Designing an antibody Fv against a DUF732 domain-containing protein from Xylanimonas cellulosilytica

Target sequence: MAVAAVLVLLTACSDDHAEFIERARASLDEGGNQNVSSMSDDDLADIGTAICLIATTEDPGLFQEAVDRAAIYHEQIGSQDDWDRLLVIAHETLCPEADPG

Starting Fv: VH: EVKLEESGGGLVQPGGSLKLSCAASGFTSSIYVYSWVRQTPDKRLELVAATPFGTWRLYYPDSVKGRFTISRDRAKNTLYLQMSSLKSEDTAMYYCTRIDYGPGKQAFYWGQGTLVTVSA VL: DIVMTQSQKFMSTSVGDRVTVTCKASQNIGSYLAWYQQKPGQSPKGLIYSASNRNSGVPDRFIGSGSGTDFTLTISNVQSGDLAEYFCQQQYSPLYTFGAGTKLELK

Predicted structure:
């Protein structure tokens, strides 16, 4: 008799973006960004991924895709100061080994 | 009005060093690439350094890798090119450039250039 | 490295004519190609991005086309102010490379 209580141990996938998202929201709020409350966690995760791909990829096609993806959020982030802070946060939380110099 | 202004060029002996500066002002786009592009006496254009979105990812062609370093001072809104171990083939007009990106749009900016002459 | 070839070093034309400048990439670069105009004593100016999109302020008579490896810049109704050198540039790789240039001269 097979009792199919399949305990699927989904290894808890670490949310690689959780720290980025938390720090990004705080940084944008502190900077006075008017759009951060309307941005989803998926939007912020997408930004963090794009930043790190721009910084790390050796694949030219992937580099261009990442630039285009980041550009989608140009209006929501809006200021260079906000982008500069997000670059630092992404480097520290998502791609710390991306240090080309 | 957007503006890129280079400075720091001059005459230098082989093996010498120079630091070029590029003052940037008036830019509003947040998605961009800064670069240094040189034009040699035969009019050819060659990228010598690029940094997309700021300071941590740096690209150099093999011709200058290890000798040139691009950097940025955000407080001064200034881009730099530190050049060392200069050779006669490094003689060129050096341009600071910026490409701004938006959804389906680009804008191109070039400074006026600064001349570097490497001669004994 | 991606080599950009402009096989025509010089082209002669007349005011009112149509001229086509060609550029060939050593590998498929999609549409990641720009065109620049440079007049004597000036820095280059961007004309075309993404193979076919005019930069702001560029007249409609400048027409970029192509994808993959073969690209053209067509200048219709040539004006005396169009007498300049034209460079293509690939932007597929962050290590941008340029063609050697094509100088447009008046007959």
């Amino acid at each position: 008799m097979a009792v199919a209580a399949v305990l699927v141990l989904l290894t808890a996938c670490s949310d690689d973006h959780a720290e980025f998202i938390e720090r990004a929201r705080a940084s944008l709020d502190e900077g006075g960004n008017q759009n951060v409350s309307s941005m989803s966690d998926d939007d912020l995760a997408d930004i963090g991924t794009a930043i790190c791909l721009i910084a790390t990829t050796e694949d030219p096609g992937l580099f261009q895709e990442a630039v285009d993806r980041a550009a989608i959020y140009h209006e929501q982030i809006g200021s260079q100061d906000d982008w500069d802070r997000l670059l630092v946060i992404a480097h520290e939380t998502l791609c710390p080994e991306a240090d080309p110099g | 009005e957007v503006k890129l202004e280079e400075s720091g060029g001059g005459l230098v002996q082989p093996g010498g060093s120079l630091k070029l500066s590029c003052a940037a002002s008036g830019f509003t786009s947040s998605i961009y690439v800064y670069s240094w592009v040189r034009q040699t006496p035969d009019k050819r254009l060659e990228l010598v350094a690029a940094t997309p979105f700021g300071t941590w990812r740096l690209y150099y062609p093999d011709s200058v890798k290890g000798r040139f370093t691009i950097s940025r001072d955000r407080a001064k809104n200034t881009l730099y090119l530190q050049m060392s171990s200069l050779k006669s083939e490094d003689t060129a007009m050096y341009y600071c450039t910026r490409i701004d990106y938006g959804p389906g749009k680009q804008a191109f900016y070039w400074g006026q250039g600064t001349l570097v002459t490497v001669s004994a | 490295d991606i080599v950009m070839t402009q096989s025509q070093k010089f082209m002669s034309t007349s005011v009112g004519d149509r001229v086509t400048v060609t550029c060939k990439a050593s590998q498929n670069i999609g549409s990641y190609l720009a065109w620049y105009q440079q007049k004597p004593g000036q820095s280059p100016k961007g004309l075309i991005y993404s193979a076919s999109n005019r930069n702001s302020g560029v007249p409609d008579r400048f027409i970029g086309s192509g994808s993959g490896t073969d690209f053209t810049l067509t200048i219709s109704n040539v004006q005396s102010g169009d007498l300049a050198e034209y460079f293509c540039q690939q932007q597929y790789s962050p290590l941008y490379t340029f063609g050697a240039g094509t100088k447009l001269e008046l007959k």

The site is largely helical. It includes hydrophobic residues such as Ile54, Phe63, Val67, Trp83 and Leu87, polar ones such as Gln64, His74 and Gln80, several acidic side chains, and a C-terminal loop ending at Gly101.

Binder residues are marked VH or VL, and unmarked residues belong to the target. Numbering is sequential along each chain rather than following an antibody scheme. All structures here are computed, so every effect on binding is a prediction rather than a measurement. Each trial modifies the current lead, initially the starting Fv.

1. Problem: VH Leu58 rests against Gly101, and VL Pro94 against Phe63. What does VH L58T with VL P94L do? Solution: Predicted binding is about the same, and the current lead stays. VH Thr58 makes no steady contact, while VL Leu94 still meets Phe63, suggesting that this contact does not require proline.

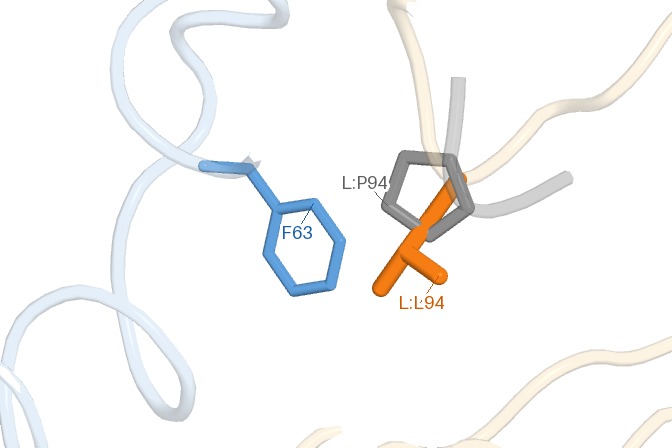
VL P94L beside Phe63, with the old side chain gray, the new one orange and the target blue. Dashes in these pictures mark polar contacts in a single prediction; the text counts only contacts that most of the models share.

2. Problem: VH Pro52 contacts Ile54 and Phe63, VH Arg57 touches Ala55 and forms a salt bridge with Glu58, and the VL Gln91 backbone hydrogen-bonds to Gln64. What follows from VH P52E/R57T with VL Q91R? Solution: The variant is predicted to bind far more weakly and is dropped. It cannot be placed reliably on the target. Putting a charge beside hydrophobic residues and removing a salt bridge are plausible costs.

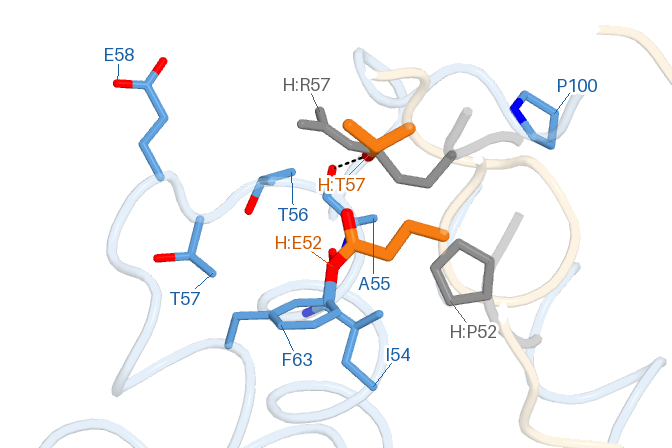
VH P52E/R57T near Ile54, Ala55, Glu58 and Phe63.

3. Problem: VH Ser30 touches Trp83, VH Arg57 pairs with Glu58, and VL Tyr32 meets Gln64. How does VH S30A/R57Y with VL Y32N fare? Solution: It is a comparable predicted binder and is not adopted. VH Ala30 touches Ser79 and Trp83, and VL Asn32 still meets Gln64. VH Tyr57 lies against Ile54, Ala55 and Leu87 and hydrogen-bonds to His91, perhaps offsetting the lost salt bridge.

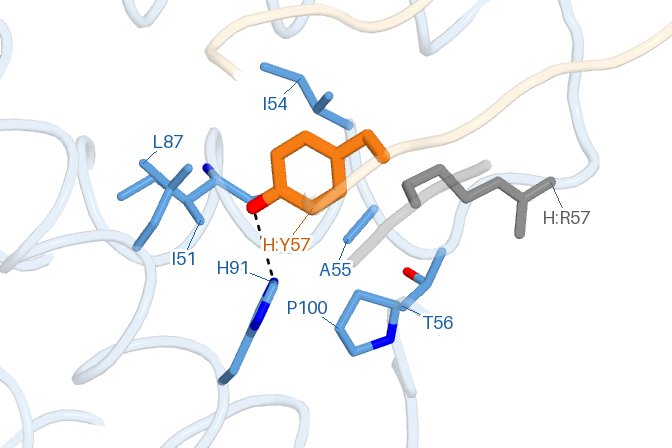
VH R57Y among Ile54, Ala55, Leu87 and His91.

4. Problem: In CDR-H1, VH Ser29 grazes His74 and Gln80, while VH Ile31 sits against Ala70 and Trp83. What does VH S29T/I31L change? Solution: Predicted binding hardly moves, so the current lead stands. VH Thr29 forms a backbone-to-backbone hydrogen bond with Gln80, and VH Leu31 trades Trp83 for Ala71. Both substitutions preserve side-chain character, which may explain the tolerance.

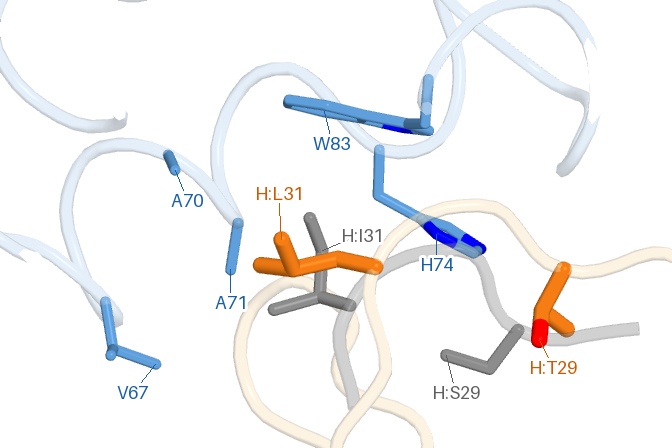
VH S29T/I31L near Ala70, Ala71, His74 and Trp83.

5. Problem: VH Ser30 touches Trp83, and VH Phe53 in CDR-H2 lies against Ile54 and Leu87. What is the effect of VH S30N/F53G? Solution: This is a poorer predicted binder and is set aside. VH Asn30 keeps the Trp83 contact and hydrogen-bonds to the Gly78 backbone, but VH Gly53 has no stable contact. Losing the ring's hydrophobic packing probably outweighs the added bond.

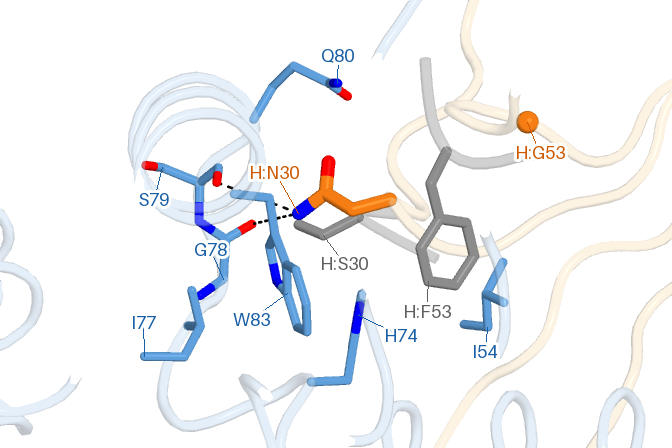
VH S30N/F53G with Ile54, Gly78 and Trp83.

6. Problem: VH Ile31 contacts Ala70 and Trp83, and VL Tyr92 in CDR-L3 covers Pro60 and Gly61. What happens with VH I31N and VL Y92W? Solution: Much weaker binding is predicted, and neither is kept. The modeled complex is too uncertain to supply contacts. Asparagine may be too polar for its hydrophobic neighbors, or tryptophan too bulky.

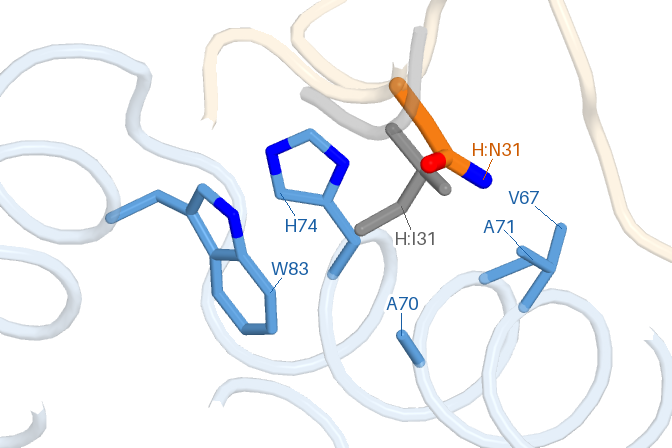
VH I31N near Ala70, Ala71 and Trp83.

7. Problem: VH Ser29 only brushes His74 and Gln80, as VH Gly102 in CDR-H3 does Ala71. How does VH S29D/G102K fare? Solution: It is predicted to bind more tightly and becomes the current lead. VH Asp29 rests on Gln80 and hydrogen-bonds to its backbone, and the VH Ser30 backbone bonds to His74 and Gln80, although VH Pro52 loses its contacts. VH Lys102 only grazes Ala71, so the CDR-H1 bonds seem the likelier cause, but neither substitution is tested alone.

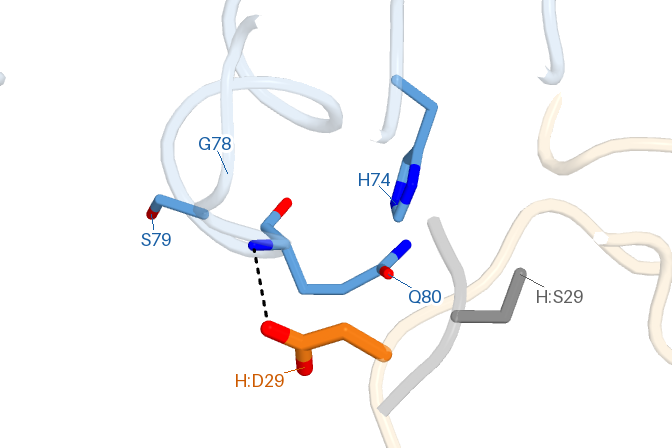
VH S29D beside His74, Gly78, Ser79 and Gln80.

8. Problem: VH Gly54 skims Leu87 and VH Lys102 skims Ala71, while VL Tyr92 contacts Pro60 and bonds through its backbone to Gln64. What does VH G54Y/K102M with VL Y92G do? Solution: The design is predicted to bind more weakly and is dropped. All three new residues make only glancing contacts. Removing the VL tyrosine probably costs packing that the new VH side chains do not replace.

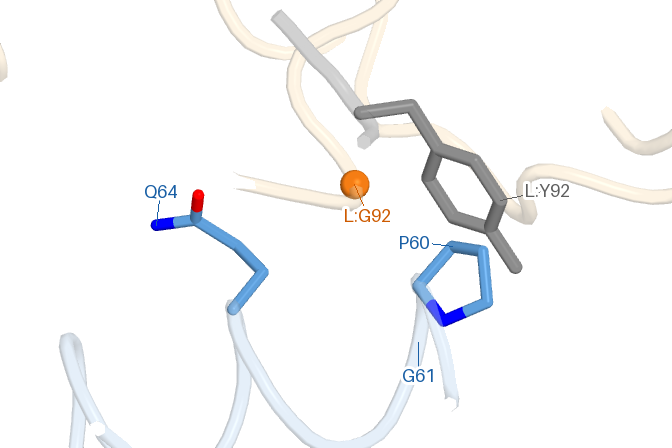
VL Y92G beside Pro60, Gly61 and Gln64.

9. Problem: The VH Ser30 backbone bonds to His74 and Gln80, VH Tyr101 grazes Val67 and Ala71, and VL Tyr92 engages Pro60 and Gln64. What comes of VH S30E/Y101P with VL Y92D? Solution: A far poorer predicted binder results, and the current lead stays. VH Pro101 meets Val67, and VL Asp92 touches Pro60 and bonds to the Gly61 backbone, but VH Asp29 and VH Glu30 lack the earlier hydrogen bonds. Two extra negative charges may also suit this acidic target poorly.

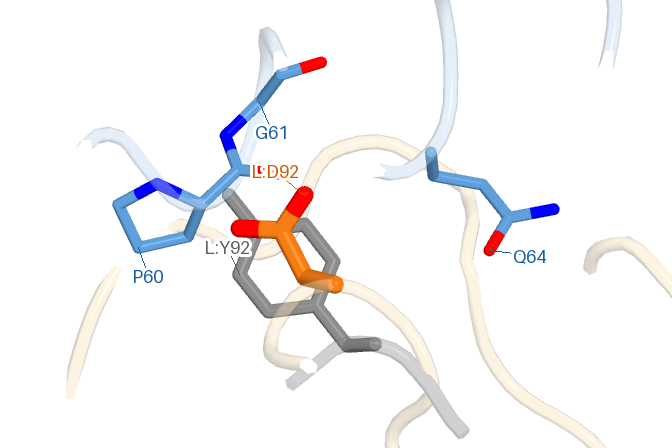
VL Y92D beside Pro60, Gly61 and Gln64.

10. Problem: VH Thr55 rests on Ala55, and VL Tyr92 engages Pro60 and Gln64. What about VH T55M with VL Y92D? Solution: The variant is predicted to bind much more weakly and is discarded. VH Met55 reaches Leu87 and bonds backbone to backbone with Gly101, while VL Asp92 keeps only Pro60. VH Asp29 loses Gln80, suggesting a shift in the binder that disturbs CDR-H1.

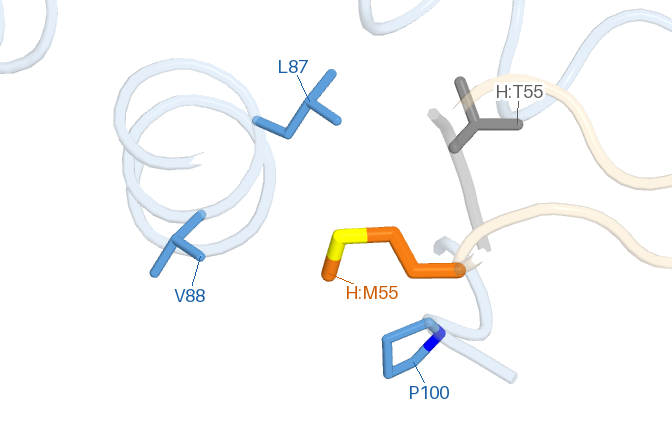
VH T55M near Leu87, Val88 and Pro100, with the old binder laid onto the new pose.

11. Problem: VH Ser30 makes backbone bonds to His74 and Gln80, VH Thr55 touches Ala55, and VH Lys102 brushes Ala71. How does VH S30L/T55A/K102R compare? Solution: It is a poorer predicted binder and is not kept. VH Leu30 nestles among His74, Ile77, Ser79 and Trp83, the VH Ala55 backbone bonds to Gly101, and VH Arg102 reaches His74. However, VH Asp29 lets go of Gln80, which may matter more than the added packing.

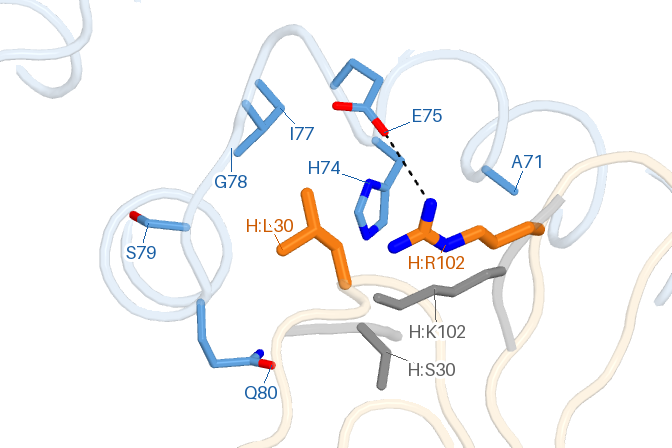
VH S30L/K102R near Ala71, His74, Ile77 and Gln80.

12. Problem: VH Thr55 contacts Ala55, and VL Pro94 contacts Phe63. What follows from VH T55K with VL P94Q? Solution: Predicted binding weakens, leaving the current lead in place. VH Lys55 lies against His91, and VL Gln94 still meets Phe63. The cost may arise in CDR-H1, where VH Asp29 loses its hydrogen bond to Gln80 and VH Ser30 its bond to His74.

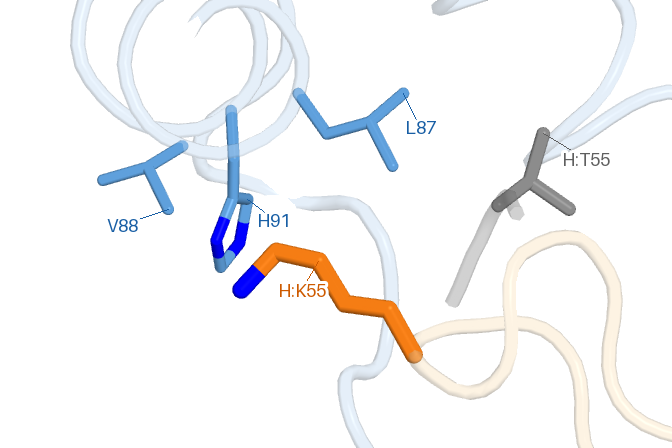
VH T55K near Leu87, Val88 and His91, with the old binder laid onto the new pose.

13. Problem: VH Pro52 now has no stable target contact, and VH Leu58 scarcely reaches Gly101. What does VH P52I/L58K do? Solution: The result is a better predicted binder and becomes the current lead. VH Ile52 fits against Ile54 and Phe63, VH Lys58 rests on Gly101, and VH Phe53 moves back to Leu87. A branched hydrophobic side chain plausibly suits the nonpolar patch, and lysine the acidic C-terminal loop, though their contributions cannot be separated.

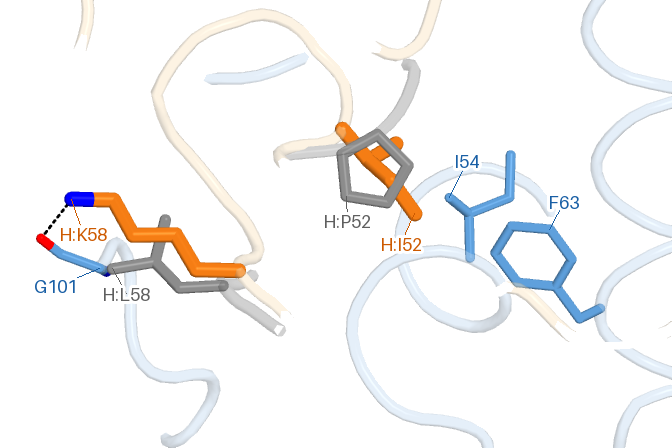
VH P52I/L58K with Ile54, Phe63 and Gly101.

14. Problem: VH Gln106 in CDR-H3 grazes Gln64, while VH Val33 and VH Ala107 make no steady contact. What is the effect of VH V33M/Q106R/A107L? Solution: This design is predicted to bind more tightly and takes over as the current lead. VH Arg106 hydrogen-bonds to Gln64 and forms a salt bridge with Asp68. That pairing is the likeliest reason, although VH Met33 and VH Leu107, still without steady contacts, could help indirectly.

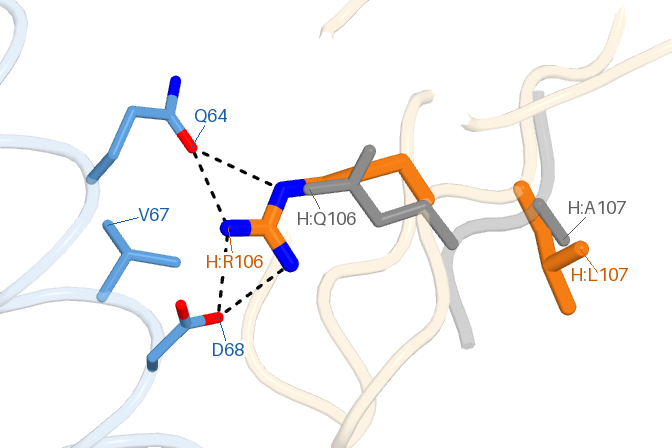
VH Q106R/A107L near Gln64, Val67 and Asp68.

15. Problem: Neither VH Gly54 nor VH Phe108 consistently touches the target. How does VH G54D/F108T fare? Solution: Predicted binding is essentially unchanged, and the pair is not carried forward. The new residues do not engage the target either, which probably explains the small effect.

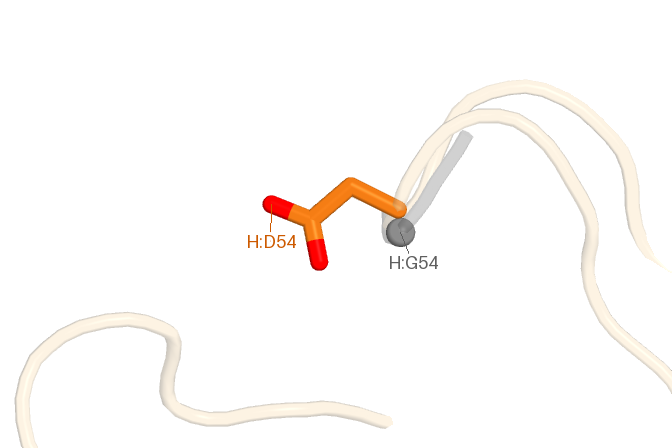
VH G54D, with no target residue close enough to be drawn.

16. Problem: The VH Ser30 backbone bonds to Gln80, VH Pro103 contacts Ala71, Ile72 and Glu75, and VL Tyr32 meets Gln64. What happens with VH S30Y/P103F and VL Y32L? Solution: The variant is predicted to bind about as tightly, so the current lead stays. VH Tyr30 spreads across His74, Gly78 to Gln80, and Trp83. VH Phe103 meets Asp68 and Ile72, and VL Leu32 keeps Gln64. Packing lost by VH Asp29 and VH Ile31 may cancel the gains.

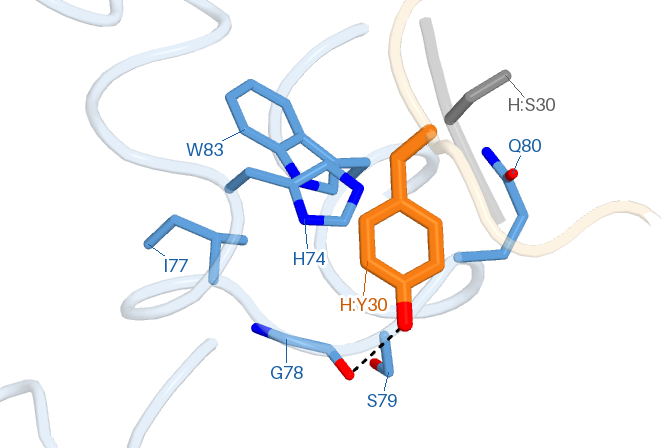
VH S30Y among His74, Gly78, Gln80 and Trp83.

17. Problem: VH Lys58 touches Gly101, VH Arg106 pairs with Gln64 and Asp68, and VL Tyr92 engages Pro60, Gly61 and Gln64. What does VH K58G/R106G with VL Y92N do? Solution: It gives a much poorer predicted binder and is dropped. Neither glycine holds a contact, VL Asn92 only skims the surface, and VH Arg57 loses Glu58. Losing both salt bridges along with the aromatic packing probably accounts for the large decline.

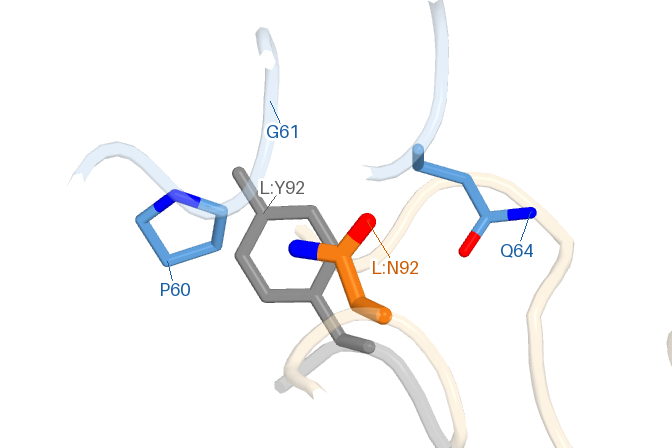
VL Y92N beside Pro60, Gly61 and Gln64.

18. Problem: VH Asp29 rests on Gln80, VH Phe53 contacts Ile54 and Leu87, and VH Thr55 brushes Pro100 and Gly101. What comes of VH D29P/F53W/T55G? Solution: The design is predicted to bind more weakly and is not kept. VH Pro29 moves to Gly78 and Ser79, and VH Gly55 remains peripheral. VH Trp53 contacts Ile51, Trp83 and Leu87 and hydrogen-bonds to Asp84, but leaves Ile54. These contacts may not repay those given up at Gln80 and Ile54.

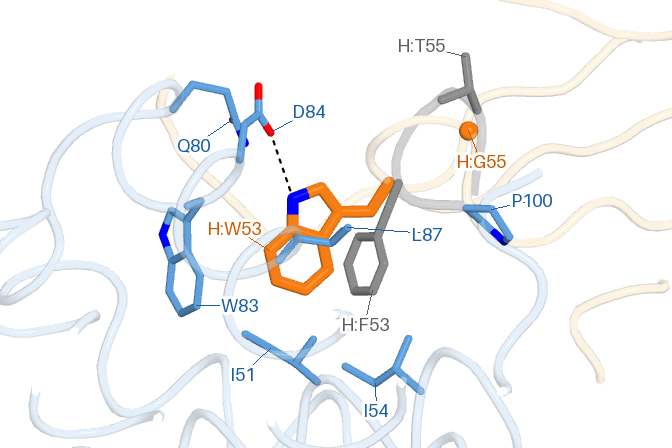
VH F53W/T55G near Ile51, Ile54, Trp83, Asp84 and Leu87.

The best design overall comes from trial 14 and is a far better predicted binder than the starting Fv, with a confidently modeled interface. It carries VH S29D/V33M/P52I/L58K/G102K/Q106R/A107L and an unchanged VL.

Final Fv: VH: EVKLEESGGGLVQPGGSLKLSCAASGFTDSIYMYSWVRQTPDKRLELVAATIFGTWRKYYPDSVKGRFTISRDRAKNTLYLQMSSLKSEDTAMYYCTRIDYKPGKRLFYWGQGTLVTVSA VL: DIVMTQSQKFMSTSVGDRVTVTCKASQNIGSYLAWYQQKPGQSPKGLIYSASNRNSGVPDRFIGSGSGTDFTLTISNVQSGDLAEYFCQQQYSPLYTFGAGTKLELK

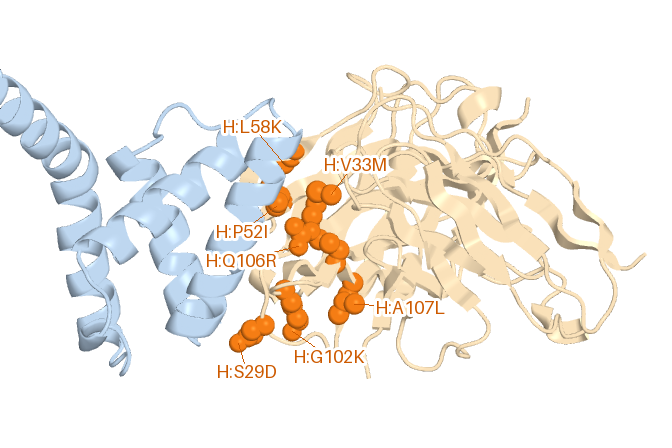
The whole final complex, with the target pale blue, the binder pale orange and side chains that differ from the start as orange spheres.

For this target, the predictions favor a hydrophobic center: VH Ile31 against Ala70 and Trp83, VH Ile52 and VH Phe53 around Ile54, and VH Trp56, which is never varied, across Ile51, Leu87, His91 and Pro100. Around it they favor VH Asp29 and the VH Ser30 backbone at Gln80, and VL Tyr92 over Pro60 and Gly61. They also favor well-placed positive side chains, with VH Arg106 at Asp68, VH Arg57 at Glu58 and VH Lys58 by the C-terminus, although tyrosine appears tolerated at VH position 57.

The predictions disfavor replacing VL Tyr92, VH Phe53 or VH Thr55, putting polar side chains at VH positions 31 or 52, and adding packing at the expense of the Gln80 contact. Because every trial combines substitutions, each of these single-position preferences remains an inference.